Scientist: The target is a stefin-3-like protein from stingrays (Dasyatidae), with this sequence: MSSTVLKADDKVKDILTKVRPAVEKKCSQKATSFEPIEYRVSEVIGTMYLVKVDTGFTHNYLHVEIYDSPCGGPFLVAQAENNMRNDHLVPLVWRE

The starting design is an 81-residue minibinder: ERPYLLYVNYKPPDVTVQANVPPDHRRLRPTPVPVPGRRRFRFDIRSAAPNVIVLFRVRRAGREPEYRAAIVRDGGTVTVQ

Co-folded model of the target and the binder:
């Protein structure tokens, strides 16, 4: 995963929209907004995204890992809730 | 038809890799392959689906995680380095 943090753009907005139902299904509470703020990338066969999402609550920013590729995707890989706006994007725990 | 995503998170002392298998696939355990002068890991991936994307996360101490991906058709093996 690159250490560079990118501002949200149309590319990550499109990707996030496609996994939104899956993310919302796993959330503890219903979001009042669903806006990406920033992200980090890793290039493989396809692209790993780590996205900070504003849900409309001051103490409930999501960190979402998404894998997208020409061969299939996007897939929701992992998420973490209850982050603060300024919490750094770090690789998430992949549960077994 | 759509491929499934499998991801692998394996955690020896300096590497983290984990495997997740969709409900309709047989889960295969990773098998380390010792190779002189290089650290390599072979993963034998078996799938009933014709298109499976296997996503590896390799975490080495003191380094950012690295990602590897492979397309496995009708079963197969993947070596990670």
């Amino acid at each position: 995963m690159s250490s560079t943090v990118l501002k949200a753009d149309d590319k990550v907005k499109d990707i996030l929209t496609k996994v939104r139902p899956a993310v919302e299904k796993k959330c503890s509470q219903k979001a009042t907004s669903f806006e990406p703020i920033e992200y980090r990338v890793s290039e493989v066969i396809g692209t790993m995204y780590l996205v900070k999402v504003d849900t409309g609550f001051t103490h409930n920013y999501l960190h979402v890992e998404i894998y997208d590729s020409p061969c299939g995707g996007p897939f929701l890989v992992a998420q973490a809730e209850n982050n603060m706006r300024n919490d750094h994007l770090v690789p998430l725990v992949w549960r077994e | 038809e759509r491929p499934y995503l499998l991801y692998v998170n394996y955690k020896p002392p300096d590497v983290t890799v984990q495997a997740n298998v969709p409900p309709d696939h047989r889960r295969l355990r990773p098998t380390p392959v010792p190779v002189p002068g290089r650290r390599r890991f072979r993963f034998d991936i078996r799938s009933a689906a014709p298109n499976v994307i296997v996503l590896f996360r390799v975490r080495r101490a003191g380094r950012e995680p690295e990602y590897r991906a492979a397309i496995v058709r009708d079963g197969g093996t993947v070596t990670v380095q």

Which part of the target are we looking at?

Colleague: A largely nonpolar strand surface that includes Met48, Tyr67, Phe75 and Val77, along with charged Arg40 and Glu65. The target's loops add Val44, Ile45, Pro70, Cys71 and the tail from Val90 to Glu96. The starting binder has no reliably predicted placement on the target. All structures and binding changes here come from computation, with none measured.

Scientist: What happens with p.Glu64Val in a binder loop and p.Arg68Pro in strand 6?

Colleague: The pair is predicted to weaken binding. Proline lacks the backbone NH used in strand pairing, so it may disturb the sheet, but neither design is placed securely enough to assign blame. The starting design remains the current lead.

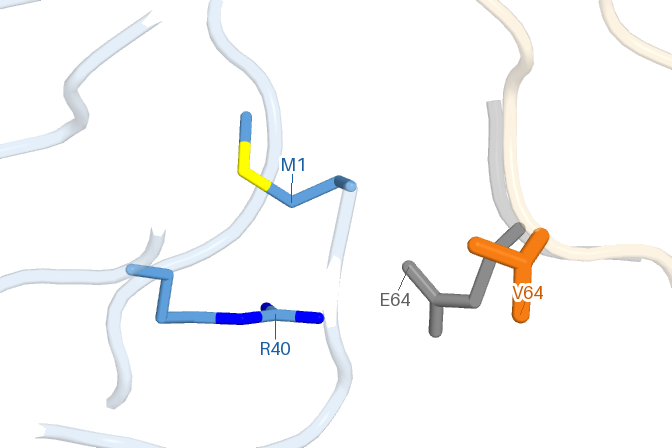
The binder's p.Glu64Val is shown with target Met1 and Arg40, with the old side chain gray, the new one orange and target residues blue. These views use one predicted model apiece and draw its polar contacts as dashes; the text counts only contacts that most of the models share.

Scientist: And p.Tyr7Trp in strand 1 with p.Ile53Leu in strand 5?

Colleague: Predicted binding is essentially unchanged. One position stays aromatic and the other aliphatic, and the binder's placement stays uncertain. Neither edit is kept.

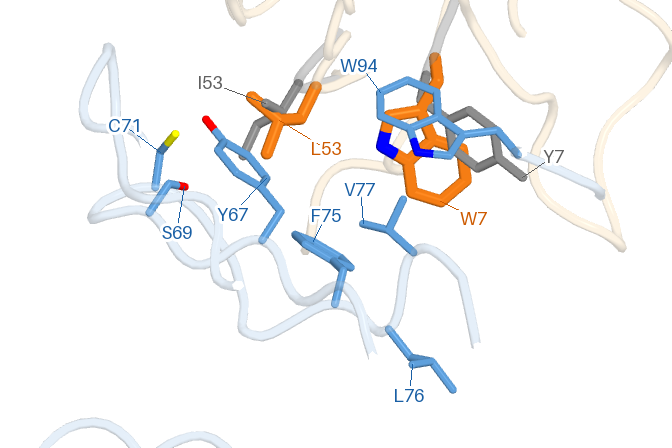
Edits p.Ile53Leu and p.Tyr7Trp appear with target Tyr67, Phe75, Val77 and Trp94.

Scientist: How about p.Pro3Ala, p.Leu55Glu, p.Tyr67Trp and p.Ile71Phe, across binder strands 1, 5 and 6?

Colleague: That candidate gives a predicted loss and is dropped. It puts a charge in place of a leucine and enlarges two strand 6 side chains. Either could be costly, but there are no trustworthy contacts to consult.

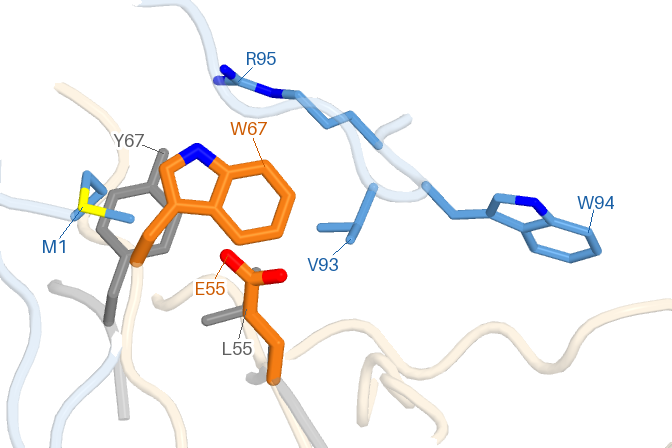
Edits p.Tyr67Trp and p.Leu55Glu appear with target Met1, Val93, Trp94 and Arg95, with the old binder overlaid on the new pose.

Scientist: What about p.Pro65Arg in a loop and p.Ile71Leu in strand 6?

Colleague: Together they are predicted to destabilize the complex. Losing proline could loosen the loop, although that is a guess while the binder has no settled position.

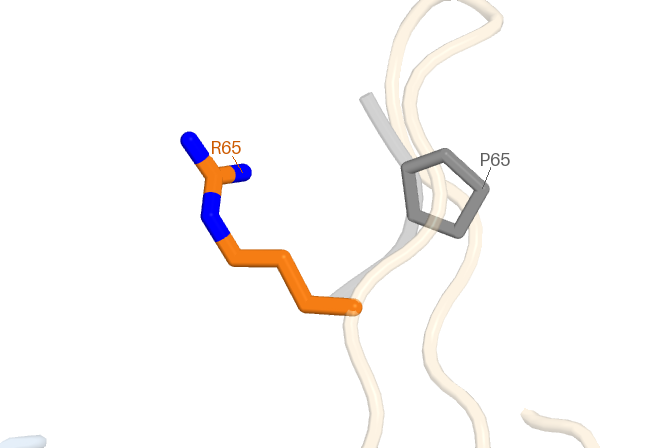
The edit p.Pro65Arg is shown with the old binder overlaid on the new pose and no target residue near enough to draw.

Scientist: Suppose the strand edits p.Gln18His, p.Arg57Ala and p.Arg59Phe come with the loop edit p.Glu64Pro?

Colleague: The result is a predicted loss. Three charged side chains become nonpolar, yet no dependable interface emerges, and the four effects can't be separated.

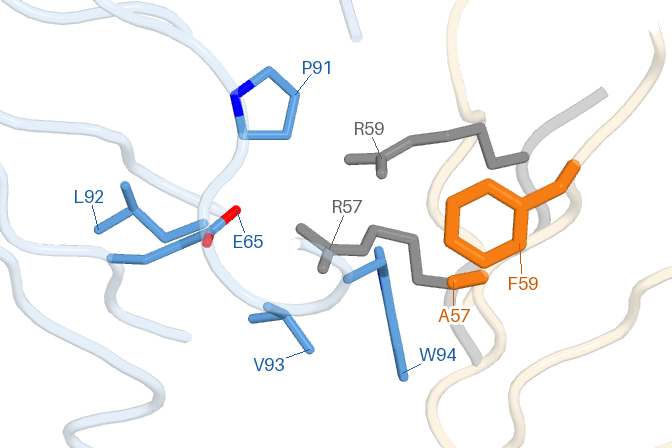
Edits p.Arg57Ala and p.Arg59Phe are shown with target Glu65, Pro91, Leu92 and Trp94.

Scientist: What do p.Asn9Asp in strand 1 and p.Arg57Tyr in strand 5 do?

Colleague: They are predicted to weaken binding. Both lower the binder's positive charge, and tyrosine brings a rigid ring. With the placement still unresolved, the cause is unclear.

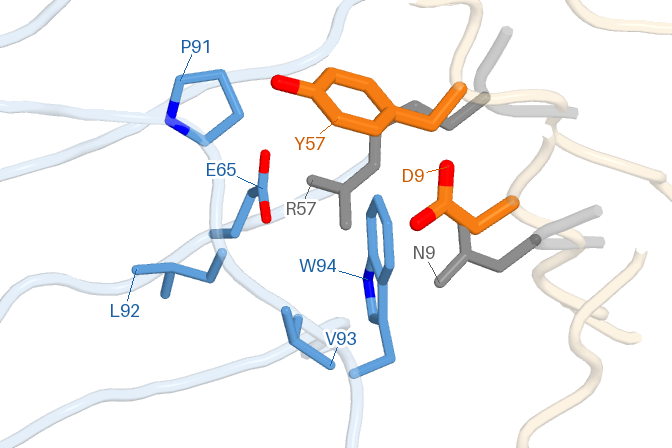
Edits p.Arg57Tyr and p.Asn9Asp appear with target Glu65, Pro91, Leu92 and Trp94.

Scientist: And p.Leu55Gln alone, in strand 5?

Colleague: It brings a predicted loss, so the starting design is still the current lead. Neither has reliable contacts, but this result and the earlier glutamate candidate both fit a preference for a nonpolar side chain here.

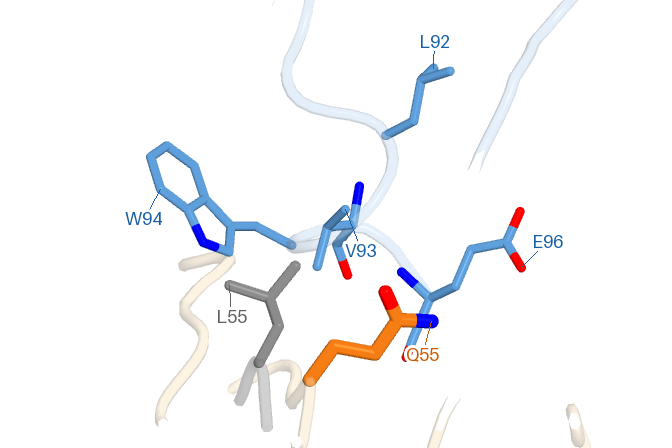
The edit p.Leu55Gln appears with target Leu92, Val93, Trp94 and Glu96, with the old binder overlaid on the new pose.

Scientist: Take p.Pro3Gly and p.Leu5Tyr in strand 1, p.Ile53Phe in strand 5 and p.Glu64Arg in the loop. How does that fare?

Colleague: The set is predicted to destabilize the complex. Two added rings, a more flexible backbone and a charge reversal still yield no clear binding arrangement, so contacts can't explain the loss.

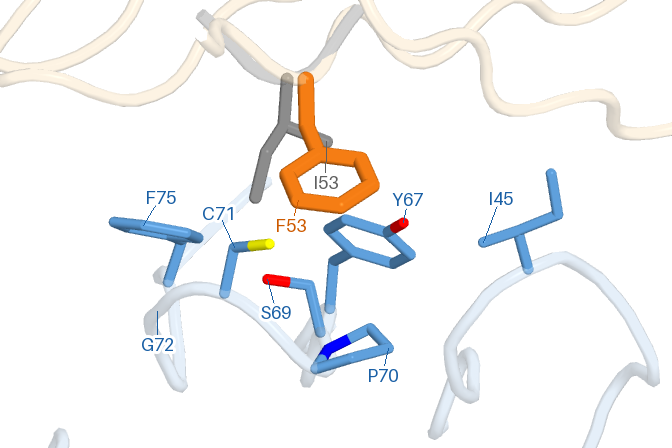
The edit p.Ile53Phe is shown with target Ile45, Tyr67, Pro70, Cys71 and Phe75.

Scientist: What about p.Arg57Met by itself, in strand 5?

Colleague: That is a predicted gain, and this candidate becomes the current lead. The binder now has a credible placement, with its Met57 against target Pro91 and Trp94. A flexible, uncharged chain plausibly fits those rings better than arginine does. Alanine may be too short and tyrosine too rigid, though both came with other edits.

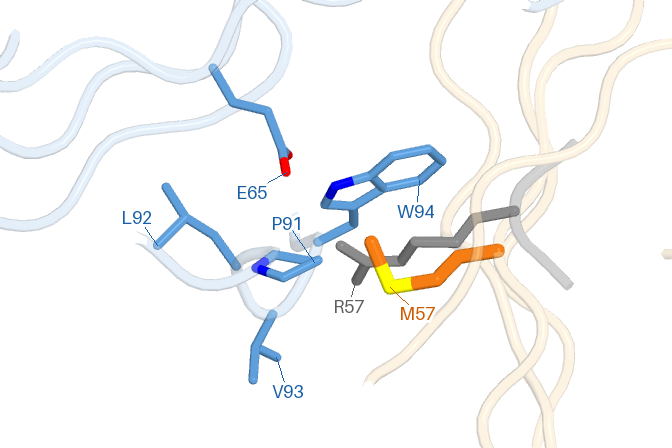
The edit p.Arg57Met appears with target Glu65, Pro91, Leu92 and Trp94.

Scientist: With Met57 in place, what does p.Ala69Met in strand 6 do?

Colleague: It causes a large predicted loss. Binder Ala69 nestles against target Val44 and Ile45, and with methionine the binder no longer has a dependable position. The likely reading is that this nonpolar spot has room only for something small.

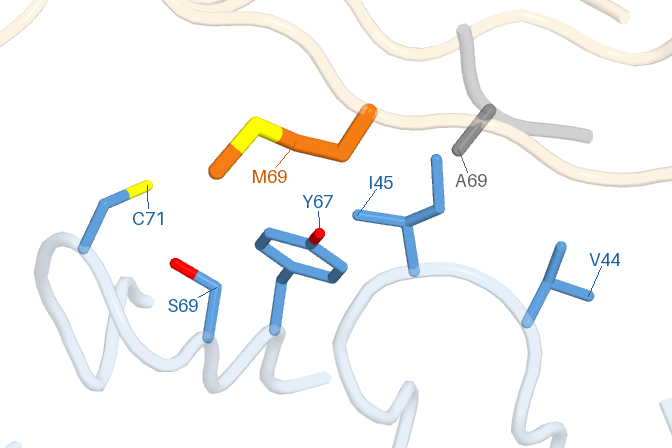
The edit p.Ala69Met is shown with target Val44, Ile45, Tyr67, Ser69 and Cys71.

Scientist: And p.Ile53Lys in strand 5?

Colleague: It is predicted to weaken binding sharply. Binder Ile53 rests on target Tyr67 and Pro70, whereas the lysine candidate can't be placed with confidence. Burying a charge there probably strips away its water without offering a partner in return.

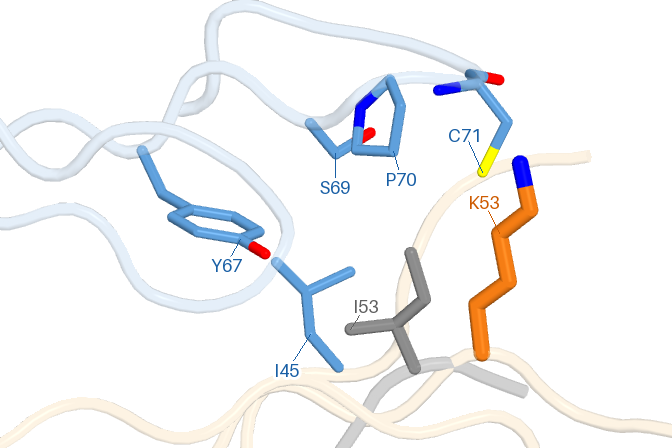
The edit p.Ile53Lys is overlaid on the earlier design's pose, with target Ile45, Tyr67, Pro70 and Cys71.

Scientist: How about p.Leu5Asp, p.Thr16Val, p.Arg27Tyr and p.Ala69Met, in strands 1, 2, 3 and 6?

Colleague: The predicted loss is large, and the placement becomes uncertain. In the current lead, Leu5 and Thr16 make no consistent target contact, while Arg27 lies against target Glu96. Methionine at 69 is damaging alone and could account for the result; the other edits don't rescue it.

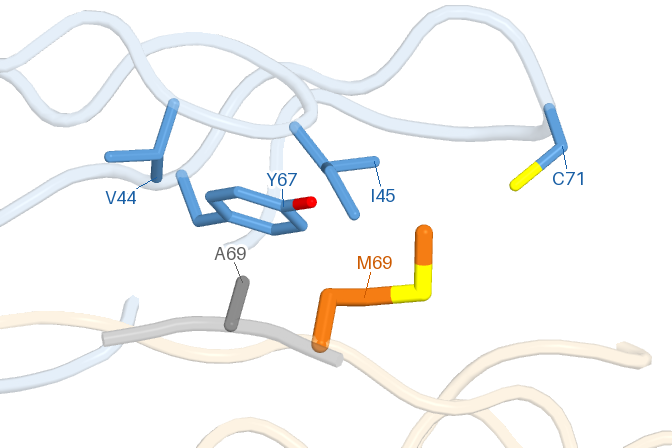
The edit p.Ala69Met appears with target Val44, Ile45, Tyr67 and Cys71.

Scientist: What follows from p.Pro22Trp in strand 2 and p.Pro65Ala in the loop?

Colleague: They are predicted to stabilize the complex greatly, and both enter the current lead. Binder Pro22 has no lasting contact, but Trp22 reaches target Tyr67 and Phe75, aromatic partners for its broad ring. Position 65 touches target Pro91 either way.

The binder also shifts. Its Gln18 now lies against target Trp94 and hydrogen-bonds to that residue's backbone, and its Arg27 bonds to the backbone of target Val77. Tryptophan is a tempting explanation, but neither edit is isolated.

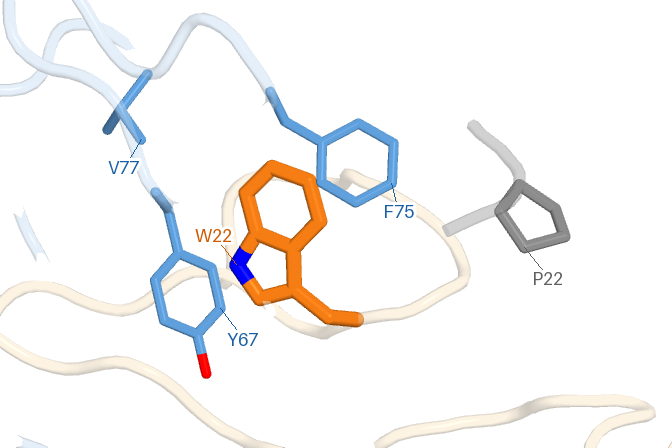
The edit p.Pro22Trp appears with target Tyr67, Phe75 and Val77, with the old binder overlaid on the new pose.

Scientist: What about p.Ala70Trp in strand 6?

Colleague: It gives a predicted loss. Alanine and tryptophan both merely graze target Ile45, so the extra bulk adds no useful contact. The contacts don't reveal why it does harm.

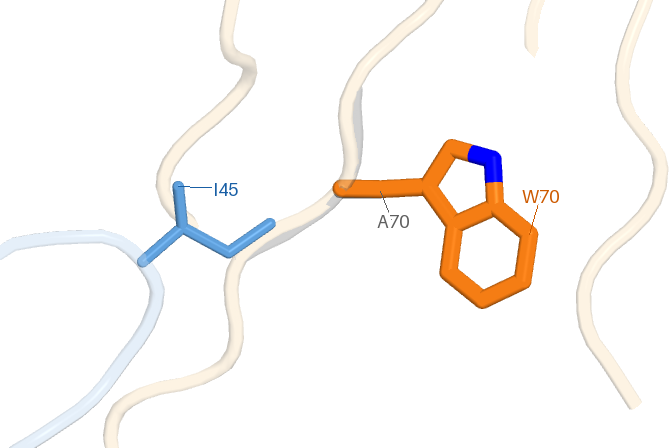
The edit p.Ala70Trp is shown with target Ile45.

Scientist: And p.Glu64Asp in the loop?

Colleague: This edit is predicted to weaken binding. Binder Glu64 forms a salt bridge with target Arg40 and leans on target Pro91, and aspartate keeps neither contact. The charge is the same but the chain is one carbon shorter, so reach appears to matter.

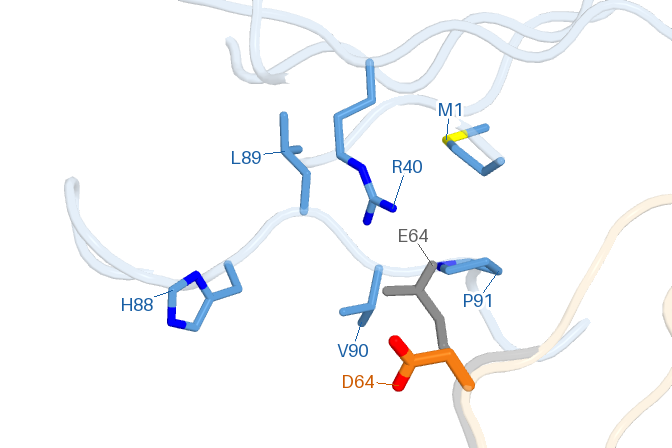
The edit p.Glu64Asp appears with target Met1, Arg40, Val90 and Pro91.

Scientist: How does p.Phe56Thr in strand 5 fare?

Colleague: It is predicted to destabilize the complex severely. Binder Phe56 only brushes target Trp94, yet with threonine the binder loses its defined placement. So faint a contact hardly explains that. Strand side chains alternate sides, so with Leu55 and Met57 facing the target, Phe56 may support the binder's own core.

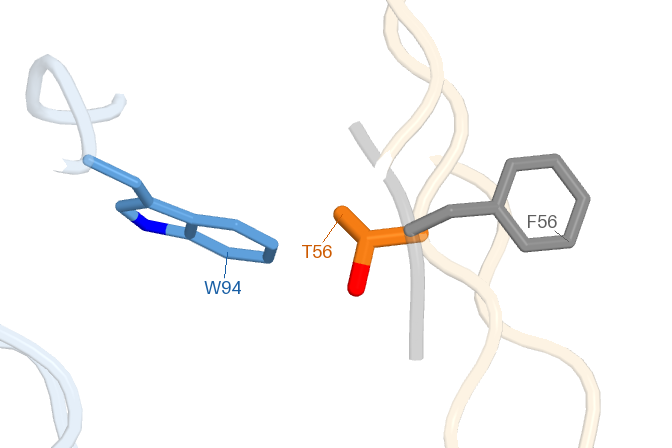
The edit p.Phe56Thr is overlaid on the earlier design's pose, with target Trp94.

Scientist: What about p.Asn9Glu in strand 1, p.Pro12Arg in a loop, p.Asn20Lys in strand 2 and p.Asn51Gln in strand 5?

Colleague: This candidate is predicted to strengthen binding and becomes the current lead. Binder Asn20 scarcely reaches target Val77 and Trp94, while Lys20 hydrogen-bonds to the Val77 backbone and lies along Trp94. Binder Asn51 has no regular contact, while Gln51 touches target Cys71 and bonds to its backbone. Positions 9 and 12 have no stable contact before or after.

Elsewhere, binder Ile53 trades target Pro70 for Ser69, Cys71 and Phe75, and binder Arg27 lets go of target Val77 and Trp94. The longer reach at 20 and 51 may explain the gain, but the four edits share the credit.

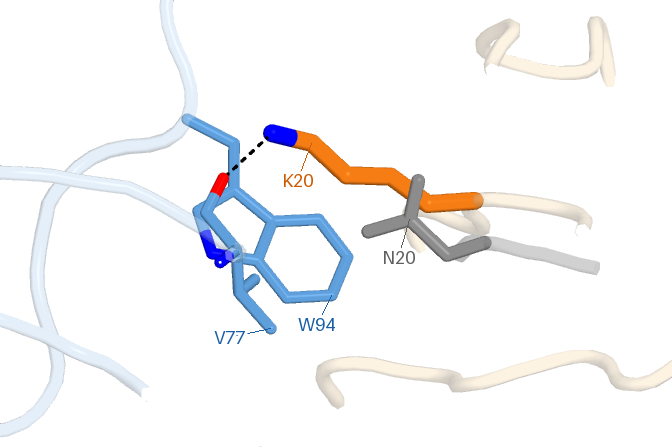
The edit p.Asn20Lys is shown with target Val77 and Trp94.

Scientist: And p.Leu55Val with p.Arg59Met, both in strand 5?

Colleague: A large predicted loss results, so neither is kept. Binder Leu55 spans target Met48, Tyr67, Val77 and Trp94, but the shorter valine retains only Tyr67. Methionine at 59 loses arginine's hydrogen bond to the target's Leu92 backbone. Binder Ile53, Met57 and Ile71 also lose touch with target Ser69, Pro91 and Pro70, respectively. That suggests a wider loosening, which either edit could drive.

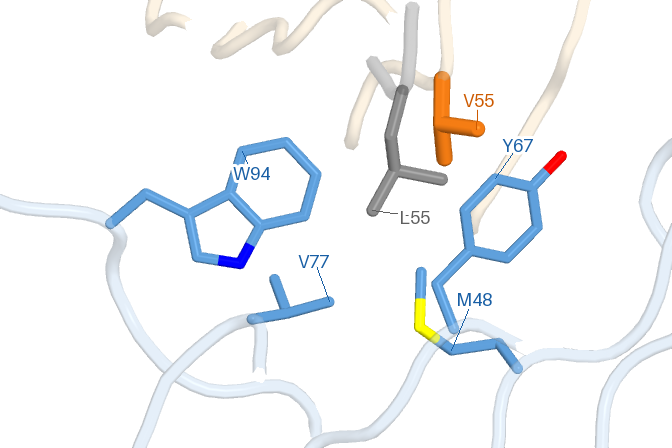
The edit p.Leu55Val appears with target Met48, Tyr67, Val77 and Trp94.

Scientist: Which design comes out best overall?

Colleague: The one carrying p.Asn9Glu, p.Pro12Arg, p.Asn20Lys, p.Pro22Trp, p.Asn51Gln, p.Arg57Met and p.Pro65Ala. It shows a large predicted gain over the start, and its interface is modelled with confidence.

Its sequence is: ERPYLLYVEYKRPDVTVQAKVWPDHRRLRPTPVPVPGRRRFRFDIRSAAPQVIVLFMVRRAGREAEYRAAIVRDGGTVTVQ

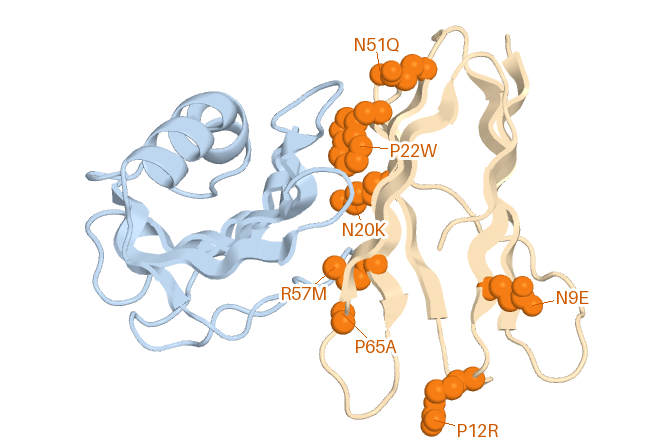
The whole final complex shows the target in pale blue and the binder in pale orange, with side chains that differ from the start as orange spheres.

Scientist: So what does this target want from a binder?

Colleague: The predictions favor a nonpolar centre with closely matched side chain sizes. On binder strand 5, Ile53 covers target Tyr67 and Phe75, Leu55 links the target's sheet to its Trp94, and Met57 meets target Pro91 and Trp94. Binder Trp22 ends up against target Phe75 and Val77. On strand 6, small Ala69 fits against target Val44, and Ile71 meets target Ile45, Pro70 and Cys71. The binder's own Tyr67 contacts target Met1, Met48 and Pro91 and hydrogen-bonds to target Glu65.

Around that centre, they favor long polar side chains that reach the target's backbone. Binder Gln18 bonds to target Trp94, Lys20 to target Val77, Arg27 to target Arg95 and Glu96, Gln51 to target Cys71, and Arg59 to target Leu92, though none of these is tested alone. Binder Glu64 supplies the salt bridge to target Arg40.

On the binder, the predictions argue against lysine at 53, polar residues at 55, added bulk at 69 or 70, a shorter acid at 64 and threonine in place of Phe56. They also disfavor shortening Leu55 while giving up Arg59.